A leucine near the end of a helix stood out on this target, with several binder side chains gathered around it. The target was a nucleoside diphosphate kinase regulator from Oligoflexus, possibly a single domain of it, and the binder was a helical miniprotein of 81 residues. Every structure here was predicted, and every effect on binding was computed from those structures rather than measured.

The target sequence was: MKTNNSIIISERDYNDLVNMLESLSTSDFRKASFLEEEMLRAEIVESGNMPPEVVAMNSNVRFVDMESGEVLGVQVTYPWDSNIDEGKVSVLAPLGSALLGLGVGQEIAWPLPNGRTKNLRVVRVEKETESAVAM

The binder began as: SPIKIVIALAEGGGSEETLRIARRLRRYYFDKEEEAAKRGDEEEREEALRFFLALRPLVLFLFRERMEEARRRRREEEERR

Here is the predicted structure of the unmutated complex.
């Protein structure tokens, strides 16, 4: 679990996240509070220097429950691309915000409703390989 | 008071100090709104929410300033090589 350590965000993702935050309705402002706290502490790196094993926007993240061995996967997305049924988790959701900036081998403790904690370890990060669409 | 905090930000030091103050103010009003909601104090809740929302443009401005500062540092490092 990270303490006081800043997360790493690429310059491209940082700019896109700021644009997203500017576009939020007033009713959504409270949802953004956690992400904004993380971004205020973030280290911004050139997009070409982003470590490949660190979760970035649109990354497909696979992680394992350390107790059961069950493998889980989500894609961290912008809110307008989110779809729980497809495993696309909004970066504004608590899980999405918590995954952003994690690296392979790092763990998070995920609280369950029953008071137990599920320990999840990131085992694979795959960046979205889509070509930039010229617009 | 919120007014004294805004004045301190306007007179403030460097961007790091302004950022620290902004984070503290947002947390303060976020918590205050939640506490007022639990007590059913709608007037206090709405006031806290208004101040929380009023700080948003400053936070967004600080995000952009941080990106510009990062760009400047990289350019300076490249010039030293």
């Amino acid at each position: 679990m990270k303490t006081n350590n800043s997360i790493i965000i690429s310059e491209r993702d940082y700019n896109d996240l700021v644009n997203m935050l500017e576009s939020l309705s007033t009713s959504d402002f409270r949802k953004a509070s956690f992400l904004e706290e993380e971004m205020l502490r973030a280290e911004i790196v050139e997009s070409g220097n982003m470590p490949p094993e660190v979760v970035a926007m649109n990354s497909n993240v696979r992680f394992v429950d350390m107790e059961s061995g069950e493998v889980l996967g989500v894609q961290v997305t912008y809110p307008w691309d989110s779809n729980i049924d497809e495993g696309k988790v909004s970066v504004l959701a608590p899980l999405g915000s918590a995954l952003l900036g994690l690296g392979v081998g790092q763990e998070i403790a995920w609280p369950l409703p029953n008071g137990r904690t599920k320990n999840l370890r990131v085992v694979r990060v795959e960046k979205e390989t889509e070509s930039a669409v010229a617009m | 008071s919120p007014i004294k905090i805004v004045i301190a930000l306007a007179e403030g030091g460097g961007s790091e100090e302004t950022l620290r103050i902004a984070r503290r103010l947002r947390r303060y009003y976020f918590d205050k709104e939640e506490e007022a909601a639990k007590r059913g104090d709608e007037e206090e809740r709405e006031e806290a929410l208004r101040f929380f929302l009023a700080l948003r443009p400053l936070v967004l401005f600080l995000f952009r300033e941080r990106m510009e500062e990062a760009r400047r540092r990289r350019r300076e490092e490249e010039e030293r090589r």

That leucine was target Leu40. The binder's second helix ran past it and the nearby Glu36 and Glu37, while its third stretched from target Phe29 across Tyr14 toward Glu46. Each design was made from the best one so far, which we will call the parent.

We begin on the third helix, where Ala70→Trp was predicted to improve binding. The alanine had only grazed target Ile44. Tryptophan lay against Glu11, Ile44, Val45 and Glu46 and hydrogen-bonded to the Ile44 backbone. Its broad ring probably covered surface that a methyl group could not reach, outweighing the loss of binder Arg74's salt bridge to Glu11 and its packing against Glu46. This design became the parent.

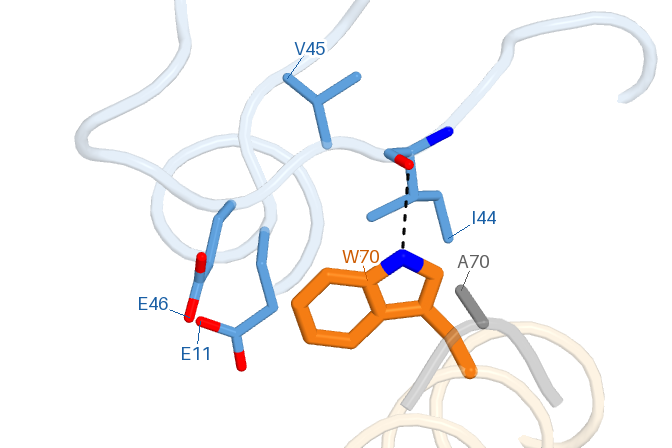
Ala70→Trp is shown with the old side chain in gray, the new one in orange, and target Glu11, Ile44, Val45 and Glu46 in blue. Here and below, any dashes link polar atoms that lie close in one sampled model; the text follows the consensus of the predictions, so the two can differ.

On the second helix, Phe30→Glu made the design more likely to bind, by the model. The phenylalanine had rested on target Ser33, whereas the glutamate just brushed target Arg30. Meanwhile binder Arg23 left Leu40 and the like-charged Arg41 to hydrogen-bond with Ser33, and binder Arg20 settled against Leu40. The benefit may have come from that rearrangement, or from placing an acid near a positive charge. The substitution was kept.

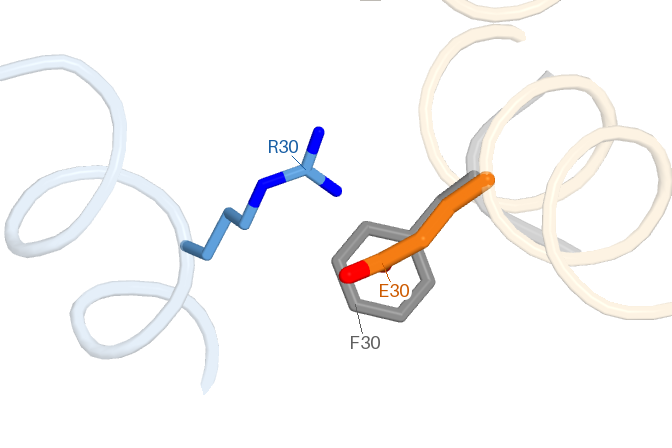
Phe30→Glu is shown near target Arg30, with the old binder laid onto the new pose.

Arg23→Asn on the second helix, together with Arg71→Lys on the third, was predicted to destabilize the complex. Arg23 had hydrogen-bonded to target Ser33 and formed salt bridges with Glu36 and Glu37, but the short, neutral asparagine simply leaned on Leu40. Lys71 gave up the arginine's salt bridge to target Glu11. Binder Arg27 picked up Glu37 and binder Glu30 picked up Ser33, apparently without making up the difference. Either substitution could have been responsible, and both were dropped.

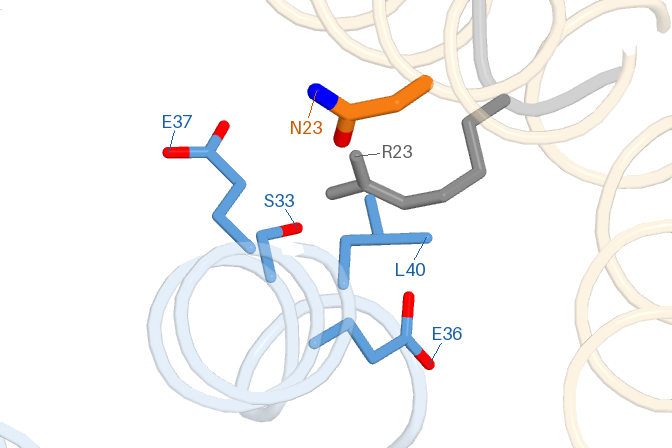
Arg23→Asn is shown with target Ser33, Glu36, Glu37 and Leu40.

Arg23→Lys, on its own, was predicted to impair binding. Lysine still touched target Glu37, but the salt bridges and the hydrogen bonds to Ser33 were gone, as was a hydrogen bond from binder Arg66 to target Tyr14. Positive charge alone seemed insufficient here, perhaps because arginine's flat guanidinium group can serve several partners at once. Arg23 stayed.

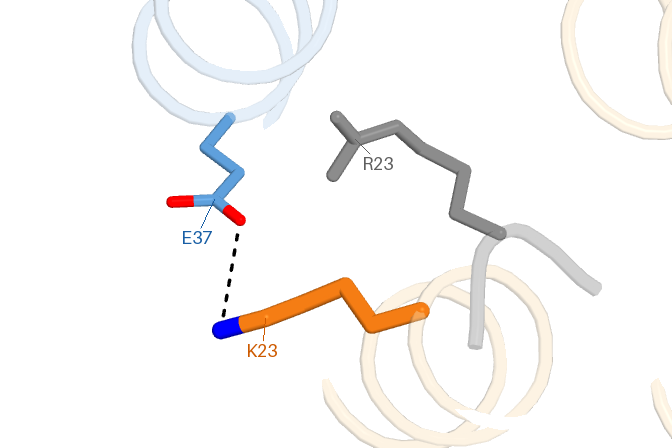
Arg23→Lys is shown beside target Glu37.

With Arg26→Lys on the second helix and Leu53→Phe on the third, the design was less likely to bind, by the model. Lys26 preserved the contact with target Phe29 and the salt bridge to Glu36, and Phe53 lay against target Thr26, which the leucine had hardly reached. Those local contacts did not explain the result. Elsewhere, binder Arg23 lost a hydrogen bond to Ser33 and Arg66 lost its bond to Tyr14. The pair was set aside.

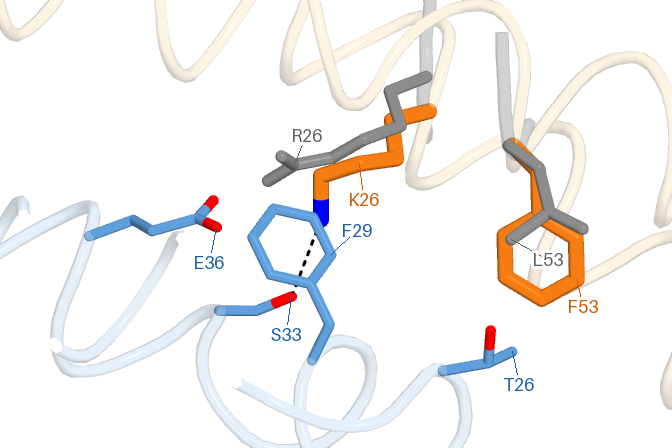
Arg26→Lys and Leu53→Phe are shown with target Thr26, Phe29, Ser33 and Glu36.

Near the start of the second helix, Glu16→Arg and Leu19→Ile were together predicted to stabilize the complex. Both positions touched target Leu40 before and after, but Arg16 added hydrogen bonds to the backbone of Leu40 and Ala42. Carbonyl groups at the end of a helix are natural partners for arginine, which offers a plausible explanation, although neither substitution was tested alone. The bond from binder Arg66 to Tyr14 disappeared here too, so its loss was a poor guide to outcome. Both substitutions passed into the new parent.

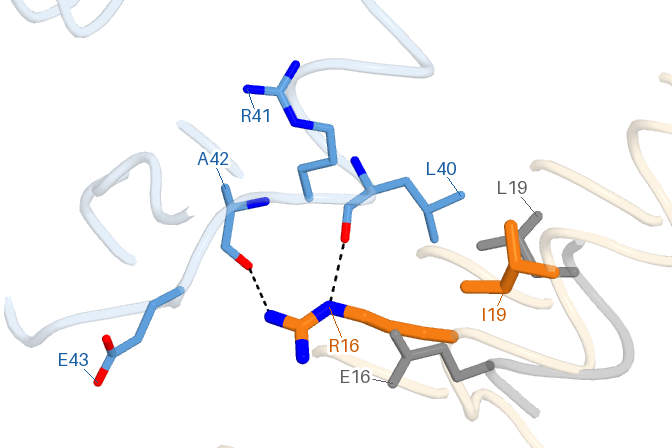
Glu16→Arg and Leu19→Ile are shown with target Leu40, Arg41, Ala42 and Glu43.

Farther along that helix, Glu33→Asp was predicted to impair binding severely. Either acid formed a salt bridge with target Arg30, so the visible differences lay elsewhere. Binder Arg16 lost its hold on Leu40 and Ala42, and Arg23 moved back beside the positive target Arg41. One reading is that keeping the bridge with a shorter side chain pulled the helix out of position. The parent retained Glu33.

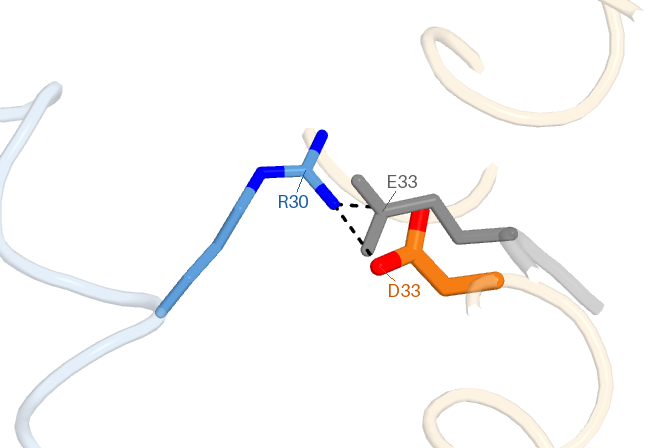
Glu33→Asp is shown with target Arg30, the old binder being overlaid on the new pose.

Back on the third helix, Leu60→Ile left predicted binding about the same. Both isomers sat against target Leu21 and Glu22. Binder Phe63 exchanged a contact with Leu40 for one with Val18, while binder Glu33 lost its salt bridge and Arg56 its bond to the Glu22 backbone. The position seemed to tolerate different branching at the same size, and the parent stood.

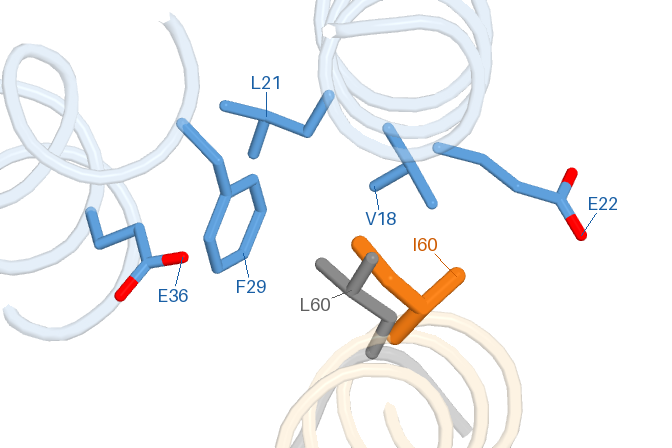
Leu60→Ile is shown among target Val18, Leu21, Glu22, Phe29 and Glu36.

Phe52→Tyr, earlier in the same helix, made the design neither more nor less likely to bind, by the model. Phenylalanine had touched target Phe29 and Arg30, and tyrosine kept only Arg30. The added hydroxyl found no hydrogen-bonding partner on the target, and the substitution was not taken forward.

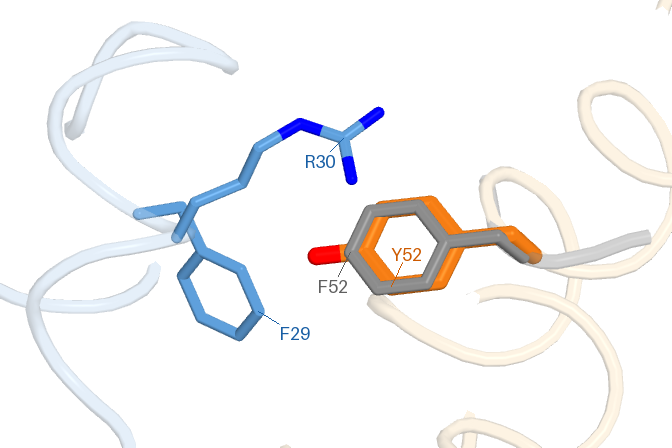
Phe52→Tyr is shown next to target Phe29 and Arg30.

Leu60→Tyr was predicted to destabilize the complex. The tyrosine kept leucine's contacts with target Leu21 and Glu22, reached Val18 and Glu36, and even hydrogen-bonded to Glu36. Yet binder Arg16 came away from Leu40 and Ala42, and Arg23 approached target Arg41, just as we saw with Glu33→Asp. The larger ring may have gained its local contacts at the expense of the neighboring helix's fit. Leu60 remained.

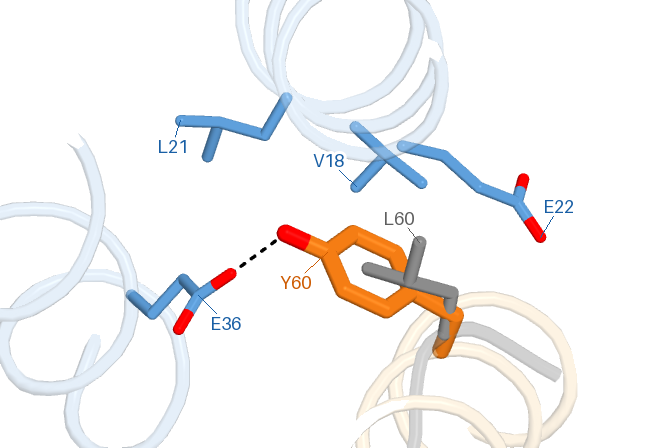
Leu60→Tyr is shown with target Val18, Leu21, Glu22 and Glu36.

In the loop before the second helix, Ser15→Thr had no clear effect on predicted binding. Neither residue made lasting contact with the target. The adjacent Arg16 lost its hydrogen bond to target Ala42 but held on to Leu40, which may have been enough. The parent was unchanged.

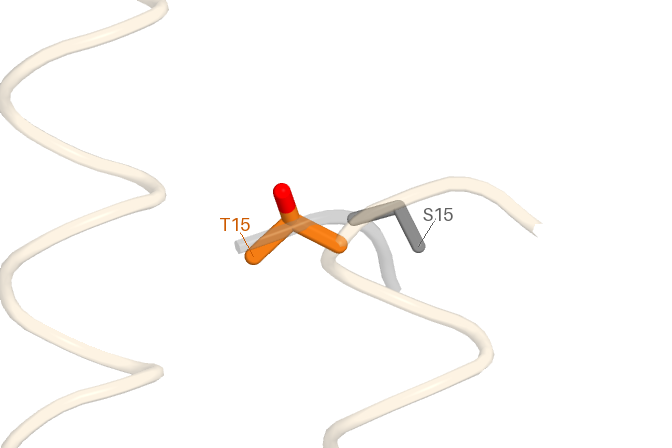
Ser15→Thr is shown with no target residue close enough to be drawn.

The modelled complex was about as stable with Arg56→Lys, on the third helix, as without it. Arginine had hydrogen-bonded to the backbone of target Leu21, Glu22 and Leu24 while lying against Phe29. Lysine kept the Leu24 bond and the Phe29 contact, and rested on Glu22. A long, positive side chain of either kind seemed to suit this helix end. The parent kept its arginine.

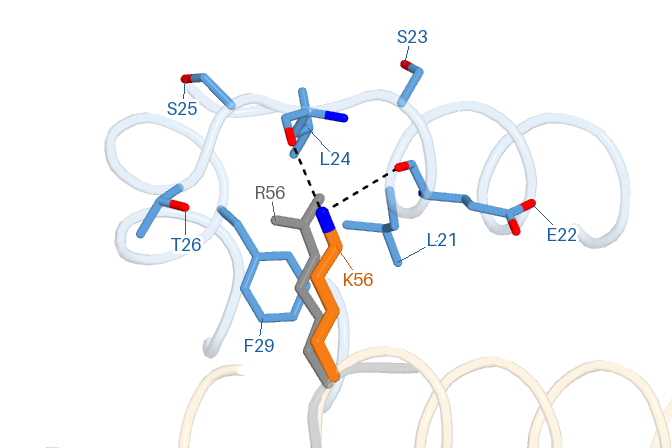
Arg56→Lys is shown with target Leu21 through Thr26 and Phe29.

Pairing Phe52→Tyr with Met67→Gly, both on the third helix, left the design about as likely to bind, by the model. Tyrosine again lost target Phe29. Methionine had lain against target Glu11, Tyr14 and Ile44, whereas glycine scarcely reached the latter two. The contacts did not explain why removing a whole side chain cost so little, and neither substitution was adopted.

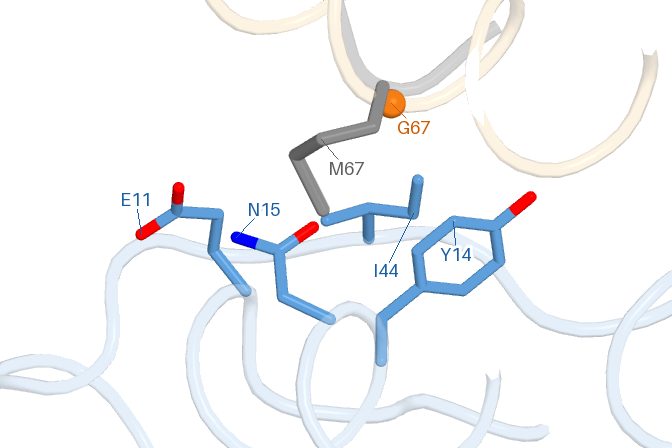
Met67→Gly is shown with target Glu11, Tyr14, Asn15 and Ile44.

Ile7→Ala on the first helix, combined with Arg56→Lys, was predicted neither to improve nor to impair binding. Position 7 had no persistent contact with the target in either form. Lys56 behaved as before, keeping Phe29 and the Leu24 backbone bond, and binder Leu53 came to rest on target Thr26. The parent again stayed in place.

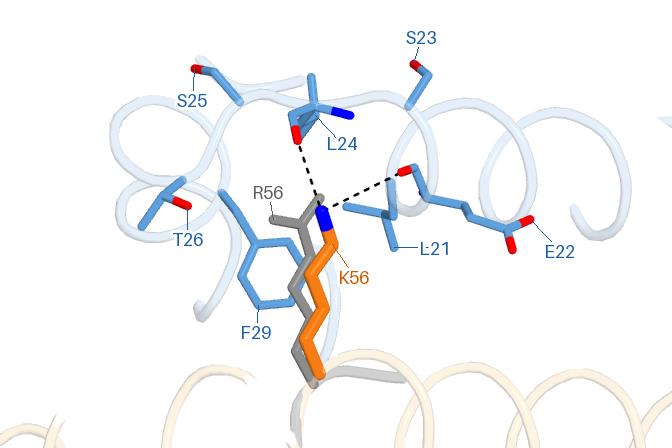
Arg56→Lys is shown in this design beside target Leu21, Glu22, Leu24, Thr26 and Phe29.

Met67→Arg made little difference to the predicted stability of the complex. Arginine kept methionine's contacts with target Glu11 and Tyr14, traded Ile44 for Asn15, and added a salt bridge to Glu11. Binder Arg71 already paired with that glutamate, so another positive charge may have had little to offer. The substitution was not retained.

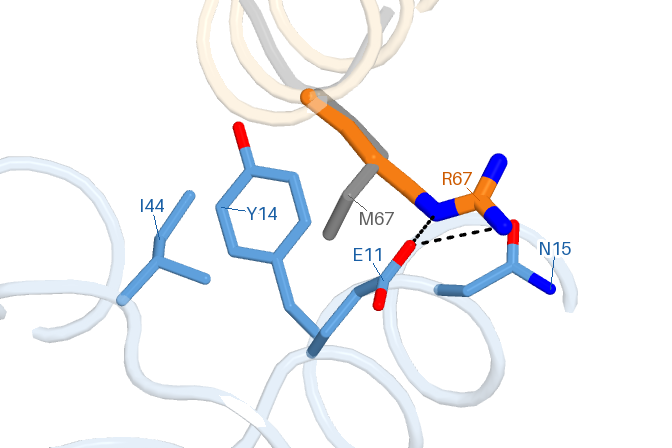
Met67→Arg is shown with target Glu11, Tyr14, Asn15 and Ile44.

Arg64→Gln and Trp70→His, both on the third helix, made the design less likely to bind, by the model. Gln64 stayed against target Val18, but lost the hydrogen bond to Asn19 and replaced the Glu22 salt bridge with a hydrogen bond. His70 touched Ile44 and hydrogen-bonded to Glu11, but gave up Val45, Glu46 and the Ile44 backbone bond. Binder Arg71 also lost its salt bridge, and Arg56 its bond to Glu22. The smaller ring, the lost charge or both could have mattered, and the pair was discarded.

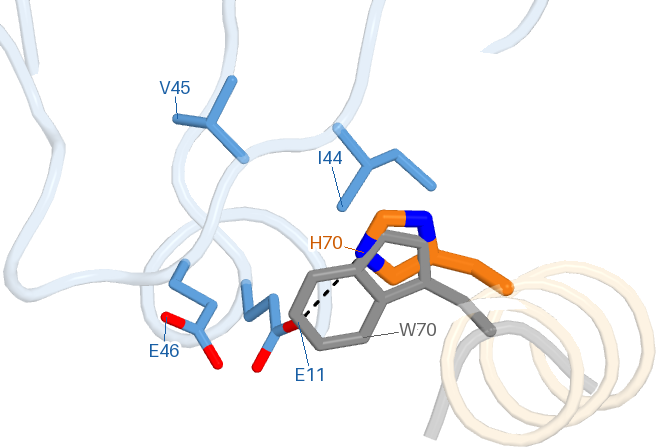
Trp70→His is shown with target Glu11, Ile44, Val45 and Glu46.

The best design overall therefore carried Glu16→Arg, Leu19→Ile, Phe30→Glu and Ala70→Trp. By the model, it was far more likely to bind than the starting design, and its interface was predicted with confidence.

Its sequence was: SPIKIVIALAEGGGSRETIRIARRLRRYYEDKEEEAAKRGDEEEREEALRFFLALRPLVLFLFRERMEEWRRRRREEEERR

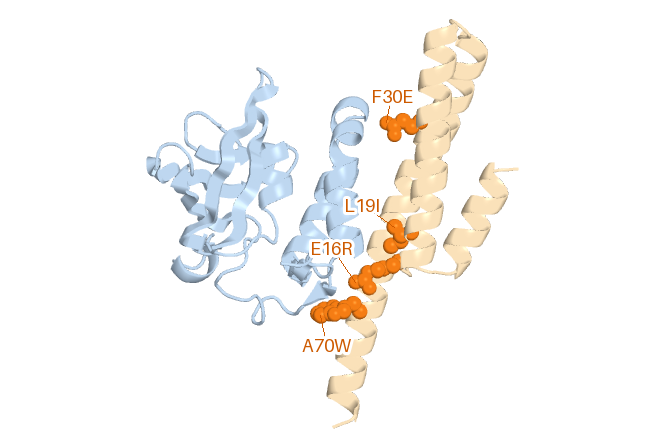
The whole final complex is shown with the target in pale blue, the binder in pale orange, and the side chains that differ from the start as orange spheres.

So what did this target want from a binder? The predictions favored a large aromatic residue, tryptophan, at binder position 70, covering the target strand around Ile44 and bonding to its backbone. On the second helix, they favored arginine at 23 for target Ser33, Glu36 and Glu37, the pairing of Arg16 and Ile19 around Leu40, and glutamates at 30 and 33, both of which bridged to target Arg30 in the final complex. On the third, they favored a medium-sized aliphatic residue at 60 and accepted either arginine or lysine at 56. Binder Phe63 supplied hydrophobic packing, and Arg26, Arg64, Arg66 and Arg71 supplied polar contacts, though their separate contributions were never isolated. Position 52 accepted phenylalanine or tyrosine, and 67 was permissive.

The predictions argued against lysine at 23, a shorter acid at 33 and a bulky tyrosine at 60. More broadly, they disfavored designs in which binder Arg16 left the helix end at target Leu40 and Arg23 drifted toward target Arg41, however good the substituted residue's own contacts looked.